# Mutating a minibinder against a Planctomycetota phosphoesterase

The binder covers a mostly helical surface of a phosphoesterase from Planctomycetota. Acidic and amide side chains lie on one side of the patch, a loop with small residues and accessible backbone crosses the middle, and a helix bearing arginine, tyrosine and leucines borders the other side.

Target sequence: MQLAVRLFTRHYARVKLGILSDSHGRHERTNKAVQLLLANGASELAHCGDIETEQVIDQLAGITAHLVFGNCDPDWRVLSRYALGLGVLVQHPLARFECGGRAFAMTHGHDSDCVAAALKEGVDYLLHGHTHVCRDERHGATRIINPGALHRASEFTVALLDTDSDELQFLVVA

Starting binder, a helical protein of 65 residues: MSSRDLSPEFIEALERYPAERARKYGVDLSPERLNRVVDALAERALQDPEFREEIERYQERLRRR

Structure prediction before any mutation:
Amino acid sequence: MQLAVRLFTRHYARVKLGILSDSHGRHERTNKAVQLLLANGASELAHCGDIETEQVIDQLAGITAHLVFGNCDPDWRVLSRYALGLGVLVQHPLARFECGGRAFAMTHGHDSDCVAAALKEGVDYLLHGHTHVCRDERHGATRIINPGALHRASEFTVALLDTDSDELQFLVVA
Amino acid sequence: MSSRDLSPEFIEALERYPAERARKYGVDLSPERLNRVVDALAERALQDPEFREEIERYQERLRRR
Repeated sequence: MQLAVRLFTRHYARVKLGILSDSHGRHERTNKAVQLLLANGASELAHCGDIETEQVIDQLAGITAHLVFGNCDPDWRVLSRYALGLGVLVQHPLARFECGGRAFAMTHGHDSDCVAAALKEGVDYLLHGHTHVCRDERHGATRIINPGALHRASEFTVALLDTDSDELQFLVVA
Repeated sequence: MSSRDLSPEFIEALERYPAERARKYGVDLSPERLNRVVDALAERALQDPEFREEIERYQERLRRR
């Protein structure tokens, strides 16, 4: 009985996770990125850091959103208090969460000790940013994803992950 | 303390506070997103006196407009 209920619950939990990073204070482009993710079915978001401003955090308001801070977030404690006040889920410098029955770790990527710690946890997905370059690779059983950046990149991108099928799409943001 | 302890005037300020920022910074807050934000702000106001004071200052500014 209990095992069957758990299995049915997990099979019915379909979540698309929108992944974005490296906004660097560009709240208008971050808005376009969020709208693009929502229009393509994202119901949860993950921002991998380098936020810089409250106005970028505003774009996450009212959505289930996970957030870490990056190396360009020197006032991260102030930004964290602001984000938490809007209901954004902050865990810095390393976030751990479940989405669609999958285990995630998220860190910005500038701190190699955090990246190594996240990989040792044996999660299904490790999300990061920092390099401003799209990434979809495996390290053992963990899939490592960088959604690209919303600033200082040849193309501005986000990633959309279907947690049920494991399909990943990179979407270009104008 | 519960959300019932917050005056209707204070709740109105909690709705307008994020709505004004959304208009200024181009955030498209659907009614559902706004409700989730207001719920989060109300919970914070019940547990964080400093934030509660911030909303009260905003409320005072609304009365002067």

All structures and binding outcomes here come from computation, and none from experiment. Each design is compared with the template, the best design up to that point. Mutations are always in the binder, and target residues are marked as such.

## 1. R44→S

R44, in the binder's second helix, rests against target G85, close to the like charge of target R81. With serine, predicted binding is greatly reduced. The model cannot place the binder reliably. Any relief of repulsion may be outweighed here by the loss of arginine's packing.

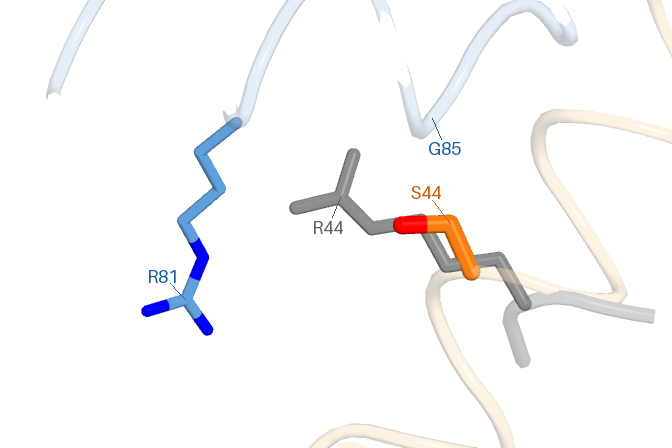
R44→S overlaid on the template's pose near target R81 and G85, with the old side chain gray, the new one orange and target residues blue. In every panel, a dashed line is a polar contact in that particular model; the description keeps to bonds found in a majority of the models.

## 2. L29→Y

L29, in the loop between the first two helices, only grazes target A61. The design is predicted to bind far better and becomes the template. Y29 packs against A61 and hydrogen-bonds to the backbone of target D58, so its ring and hydroxyl probably anchor the loop. Neighbouring D28 gains contacts with target N31 and Q35, although R21 loses its salt bridge to target E54 and R36 its bond to target G62.

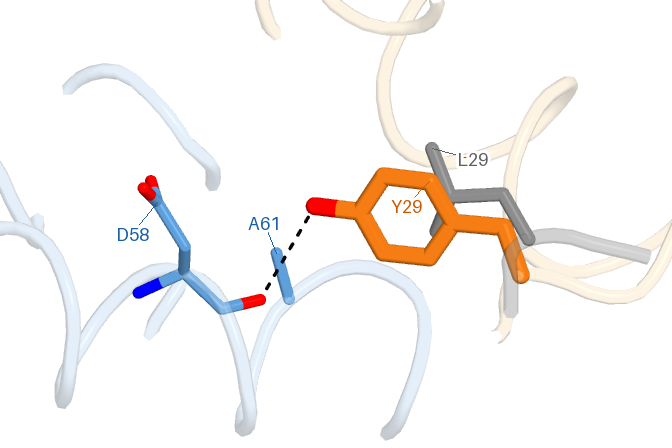
L29→Y beside target D58 and A61.

## 3. D28→E/V37→I

Loop residue D28 hydrogen-bonds to target N31 and Q35, while V37 in the second helix sits against target A61. This pair is much less likely to bind, by the model. No dependable pose emerges. Each side chain grows by a carbon, which could disturb a close fit at either site.

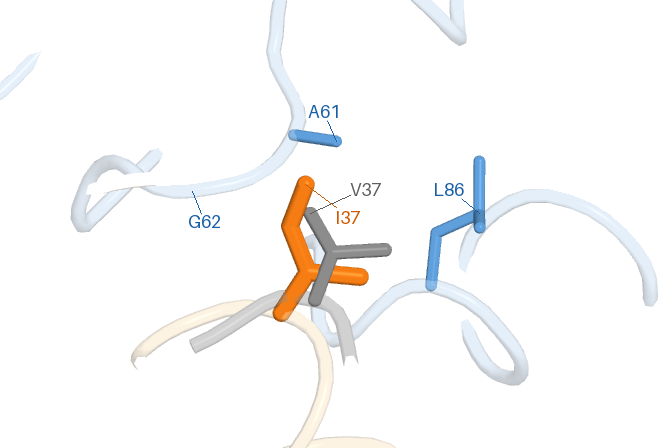
V37→I with target A61, G62 and L86.

## 4. R33→Y

From the second helix, R33 hydrogen-bonds to the backbone of target Q59 and A61 and lies along G62 and I63. Predicted binding drops sharply, leaving the pose uncertain. A rigid tyrosine probably cannot replace a flexible arginine that donates hydrogen bonds to several backbone carbonyls.

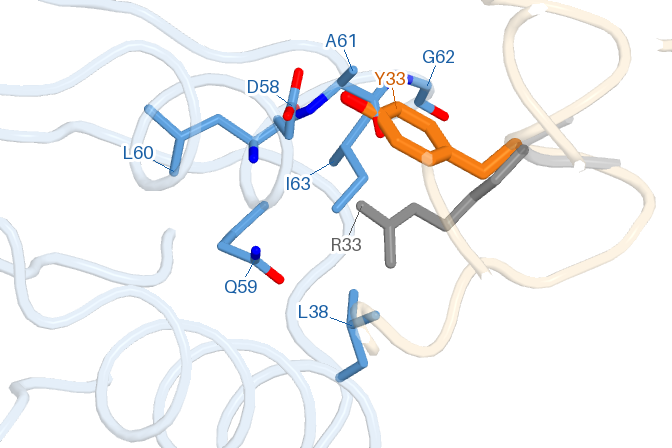
R33→Y overlaid on the template's pose, with target L38 and D58 through I63.

## 5. R23→E/F51→I

Neither R23 in the first helix nor F51 in the third keeps steady contact with the target. Predicted binding is improved, and both mutations enter the template. E23 stays out of contact, and I51 just brushes target R81 and G85. Elsewhere, R21 regains target E54 and packs against Y82, R36 recovers its bond to target G62, and D28 loses its backbone bond to target Q35. The effect may be indirect, and neither mutation can be credited alone.

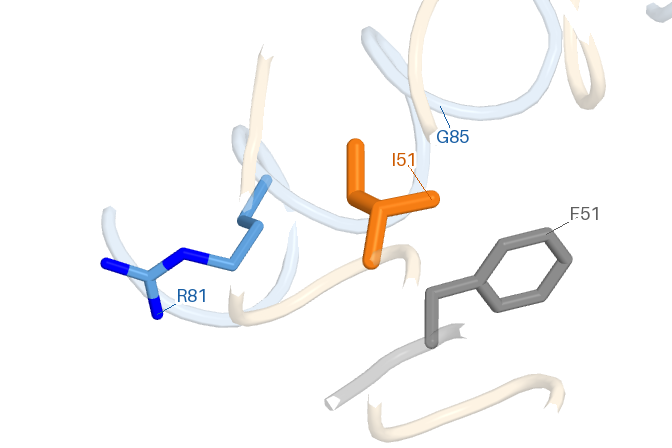
F51→I near target R81 and G85.

## 6. R21→S/D28→T

R21, in the first helix, forms salt bridges with target E54 and D58 and contacts Y82. D28 bonds to target N31 and leans on Q35. The design is predicted to bind far worse and has no convincing pose. Serine offers neither the reach nor the charge for the acidic patch, though T28 may share the blame.

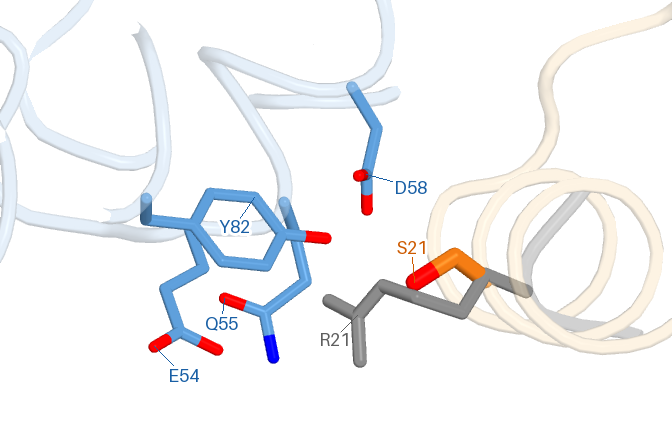
R21→S overlaid on the template's pose near target E54, Q55, D58 and Y82.

## 7. D28→Q/R33→Y

D28 contacts target N31 and Q35, and R33 holds the target backbone at Q59 and A61. By the model, binding is far less likely, with no settled placement. R33→Y was already damaging alone, so this says little about Q28.

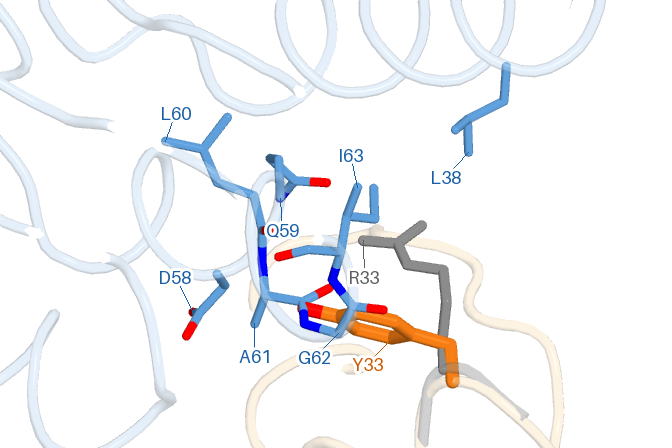
R33→Y overlaid on the template's pose beside target L38 and the stretch from D58 to I63.

## 8. V27→P/D28→E

In the binder's loop, V27 packs against target D58 and Q59, and D28 meets N31 and Q35. Predicted binding is strongly reduced, and the new contacts are uncertain. Proline restricts the backbone and glutamate moves the carboxylate outward, so either might misalign the loop.

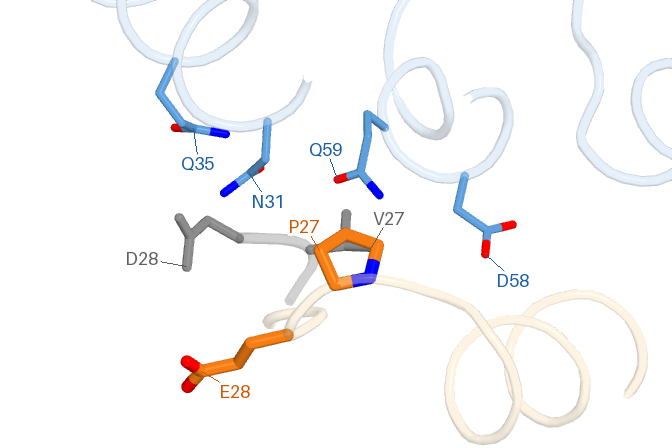
V27→P/D28→E with target N31, Q35, D58 and Q59.

## 9. R36→Q

R36, in the second helix, lies against target G62 and hydrogen-bonds to its backbone. Glutamine is predicted to bind much worse, without a trustworthy pose. It can still donate hydrogen bonds, which suggests that arginine's length or charge matters.

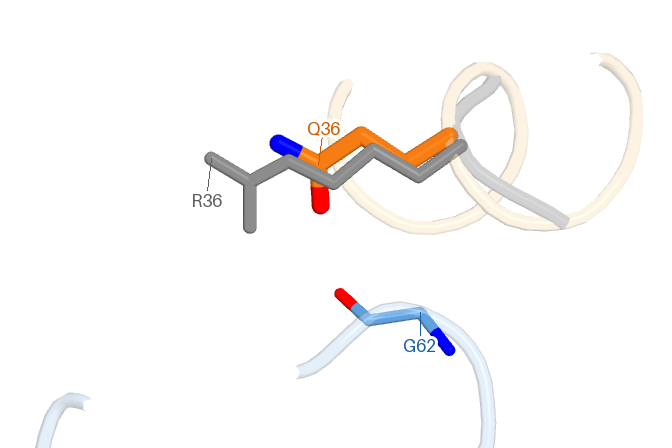
R36→Q overlaid on the template's pose at target G62.

## 10. D28→Q/R33→Q

Glutamines replace D28, which bonds to target N31, and R33, which bonds to the backbone of target Q59 and A61. The design is far less likely to bind, by the model, and its placement is unresolved. Q33 may fall short of the backbone, but its effect cannot be separated from that of Q28.

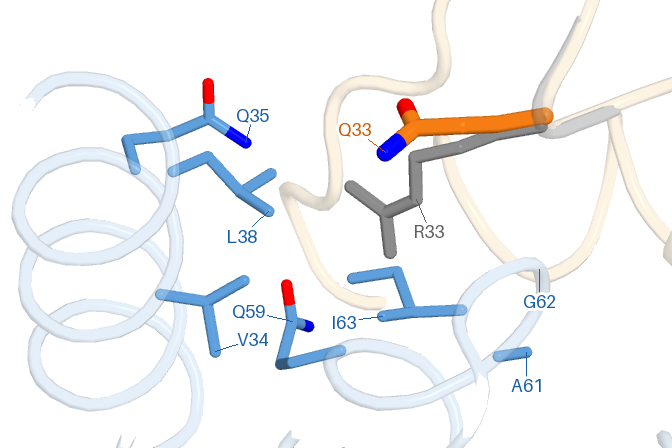
R33→Q overlaid on the template's pose among target V34, Q35, L38, Q59 and A61 through I63.

## 11. Y29→L/I51→F

Both positions return to their starting residues. Y29 engages target D58 and A61, whereas I51 lightly touches target R81 and G85. Predicted binding falls steeply. L29 scarcely reaches A61, and F51 makes no lasting contact. D28 also loses target N31 and Q35, and Y25 its backbone bond to target Q59. This fits an anchoring role for Y29, though position 51 may contribute.

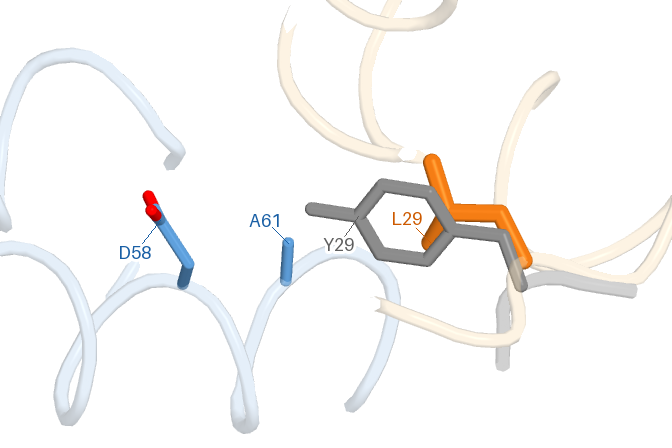
Y29→L beside target D58 and A61.

## 12. V37→L

V37 packs against the small side chain of target A61. With leucine, predicted binding is greatly reduced and no reliable pose remains. Both residues are hydrophobic, so the likely difficulty is leucine's size or shape.

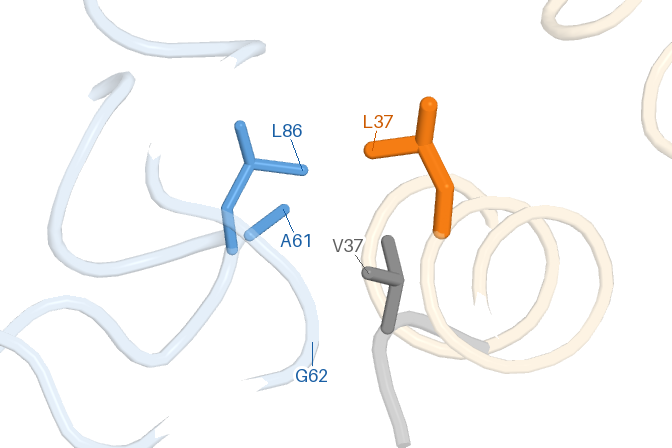
V37→L with target A61, G62 and L86.

## 13. R36→K

R36 both packs on target G62 and bonds to its backbone. Predicted binding is essentially unchanged, and the template keeps arginine. K36 retains the packing without the hydrogen bond, so a long, positive side chain seems to matter more than that bond.

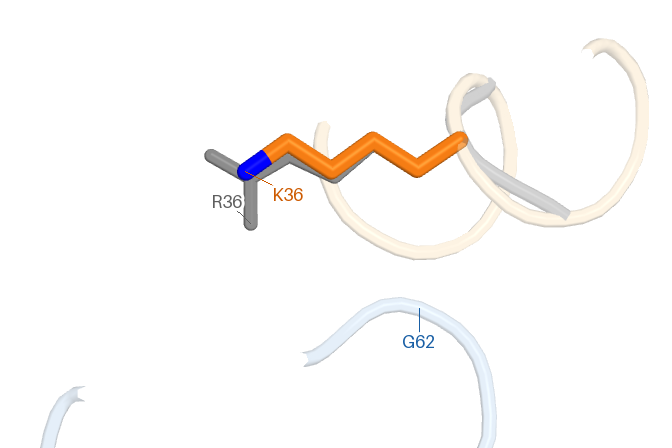
R36→K at target G62.

## 14. V27→L/Y29→F

V27 rests on target D58 and Q59, and Y29 bonds to the D58 backbone while covering A61. The pair is predicted to bind far worse, with no clear pose. Phenylalanine lacks the bonding hydroxyl and leucine may crowd the loop, and either could be responsible.

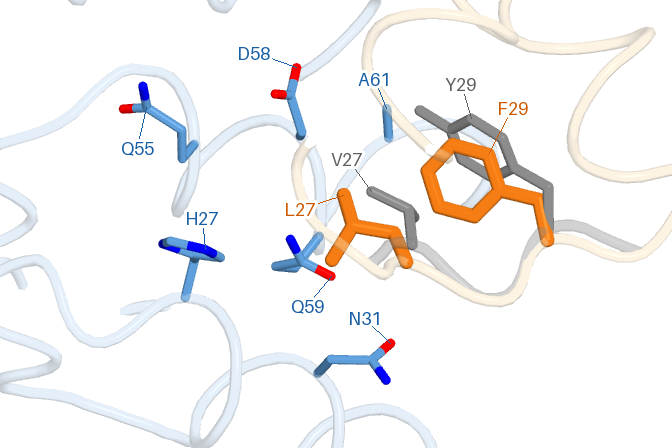
V27→L/Y29→F overlaid on the template's pose near target H27, N31, Q55, D58, Q59 and A61.

## 15. R36→T

The mutation replaces the arginine lying along target G62. By the model, threonine makes binding much less likely and leaves the pose in doubt. Like glutamine, it is neutral and shorter than lysine or arginine, so length and charge both remain possible explanations.

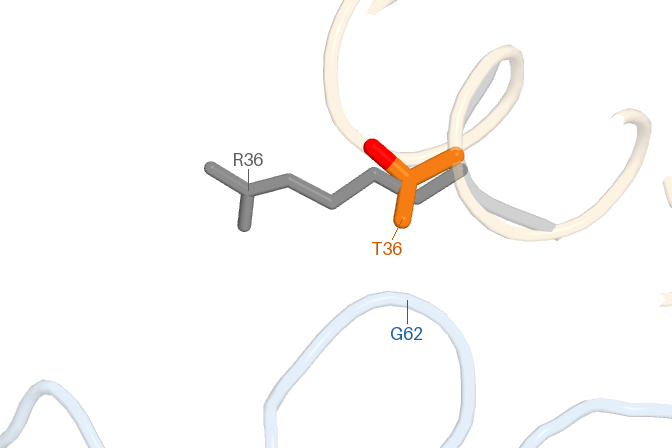
R36→T overlaid on the template's pose beside target G62.

## 16. V37→S

V37 provides a nonpolar contact with target A61. Predicted binding is sharply reduced with serine, and the binder finds no firm placement. Serine is probably too small and polar. Taken with the leucine result, this suggests a site closely fitted to valine.

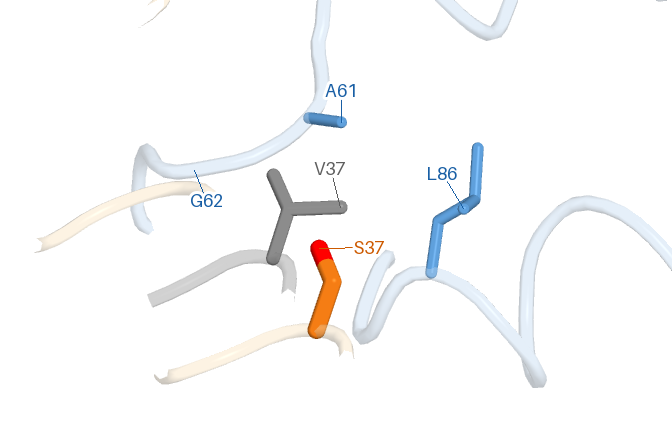
V37→S overlaid on the template's pose with target A61, G62 and L86.

## 17. D28→N/Y29→M

D28 contacts target N31 and Q35, and Y29 contacts target D58 and A61. The design is predicted to bind much worse, and its interface is uncertain. Asparagine drops the charge and methionine drops the ring and hydroxyl, so either could loosen the loop.

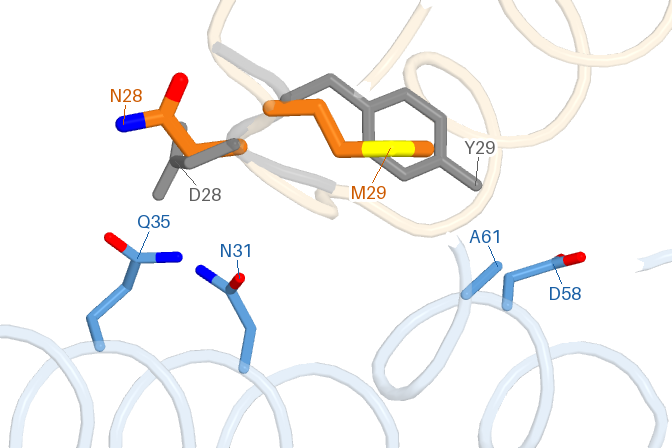
D28→N/Y29→M overlaid on the template's pose near target N31, Q35, D58 and A61.

## 18. R36→K/R44→S

R36 bonds to target G62. In this template, R44 bonds to the backbone of target L84 and packs against L84 and G85. Predicted binding is improved, and this design becomes the template. K36 keeps its packing on G62, S44 packs on G85 and bonds to its backbone, and D28 gains backbone bonds to target N31 and Q35.

R36→K alone made no appreciable difference, which points to S44 or the combination. Serine was strongly unfavorable in design 1, so its value seems to depend on context, perhaps on Y29 first securing the loop.

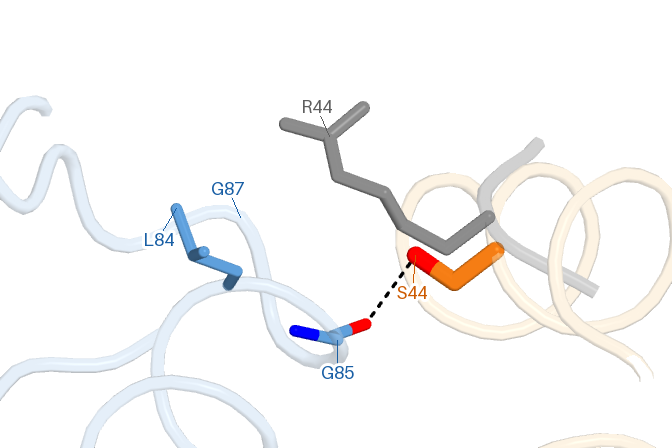
R44→S with target L84, G85 and G87.

## 19. D5→K

D5, in the binder's N-terminal loop, has no steady target contact. Predicted binding stays about the same, and the mutation is not kept. K5 is also out of contact, which probably explains why reversing the charge matters little. Elsewhere, L41 gains packing on target L86.

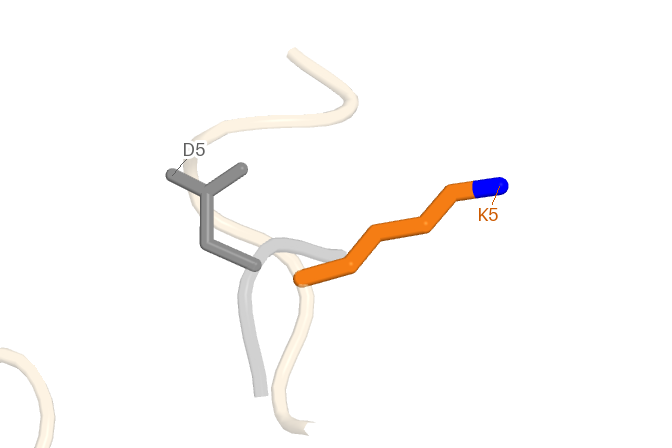
D5→K, with no target residue close enough to be drawn.

## The final design and the target's preferences

Design 18 is the best overall, carrying R23→E/L29→Y/R36→K/F51→I/R44→S. It has a confidently modelled interface and is predicted to bind far better than the starting binder.

Final sequence: MSSRDLSPEFIEALERYPAERAEKYGVDYSPERLNKVVDALAESALQDPEIREEIERYQERLRRR

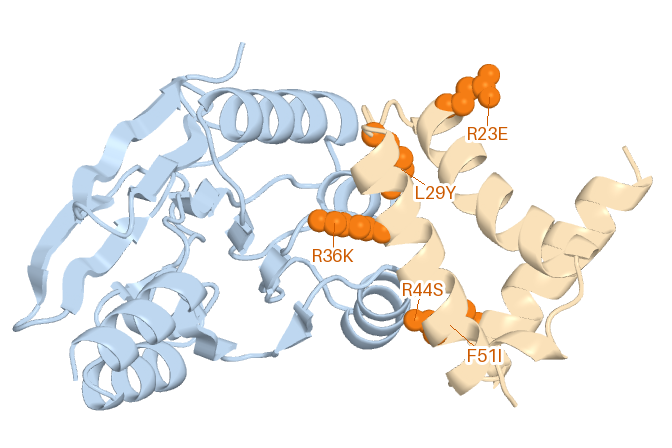
The final complex, with the target pale blue, the binder pale orange and side chains that differ from the start as orange spheres.

The predictions favor a binder that grips the target's backbone from D58 to G62. Tyrosine at binder position 29 supplies a ring against target A61 and a hydrogen bond to D58, and gives the clearest gain from a single mutation. Arginine at 33 reaches the backbone of target Q59 and A61. Valine at 37 fits against A61, and position 36 takes a long, positive residue, lysine or arginine, over target G62.

On one flank, the modelled interface pairs R21 with target D58 and Y82, V27 with target D58 and Q59, and D28 with target N31 and Q35. These residues are worth keeping, although they were only mutated in pairs and their individual importance is uncertain. On the other flank, S44 suits target G85 once the other mutations are present. D48 and E50 form salt bridges with target R81, but were never varied.

The predictions argue against tyrosine at 33, shorter neutral residues at 36, leucine or serine at 37, and stripping Y29 of its ring or hydroxyl. Even conservative mutations near target A61 can bring a large loss in predicted binding.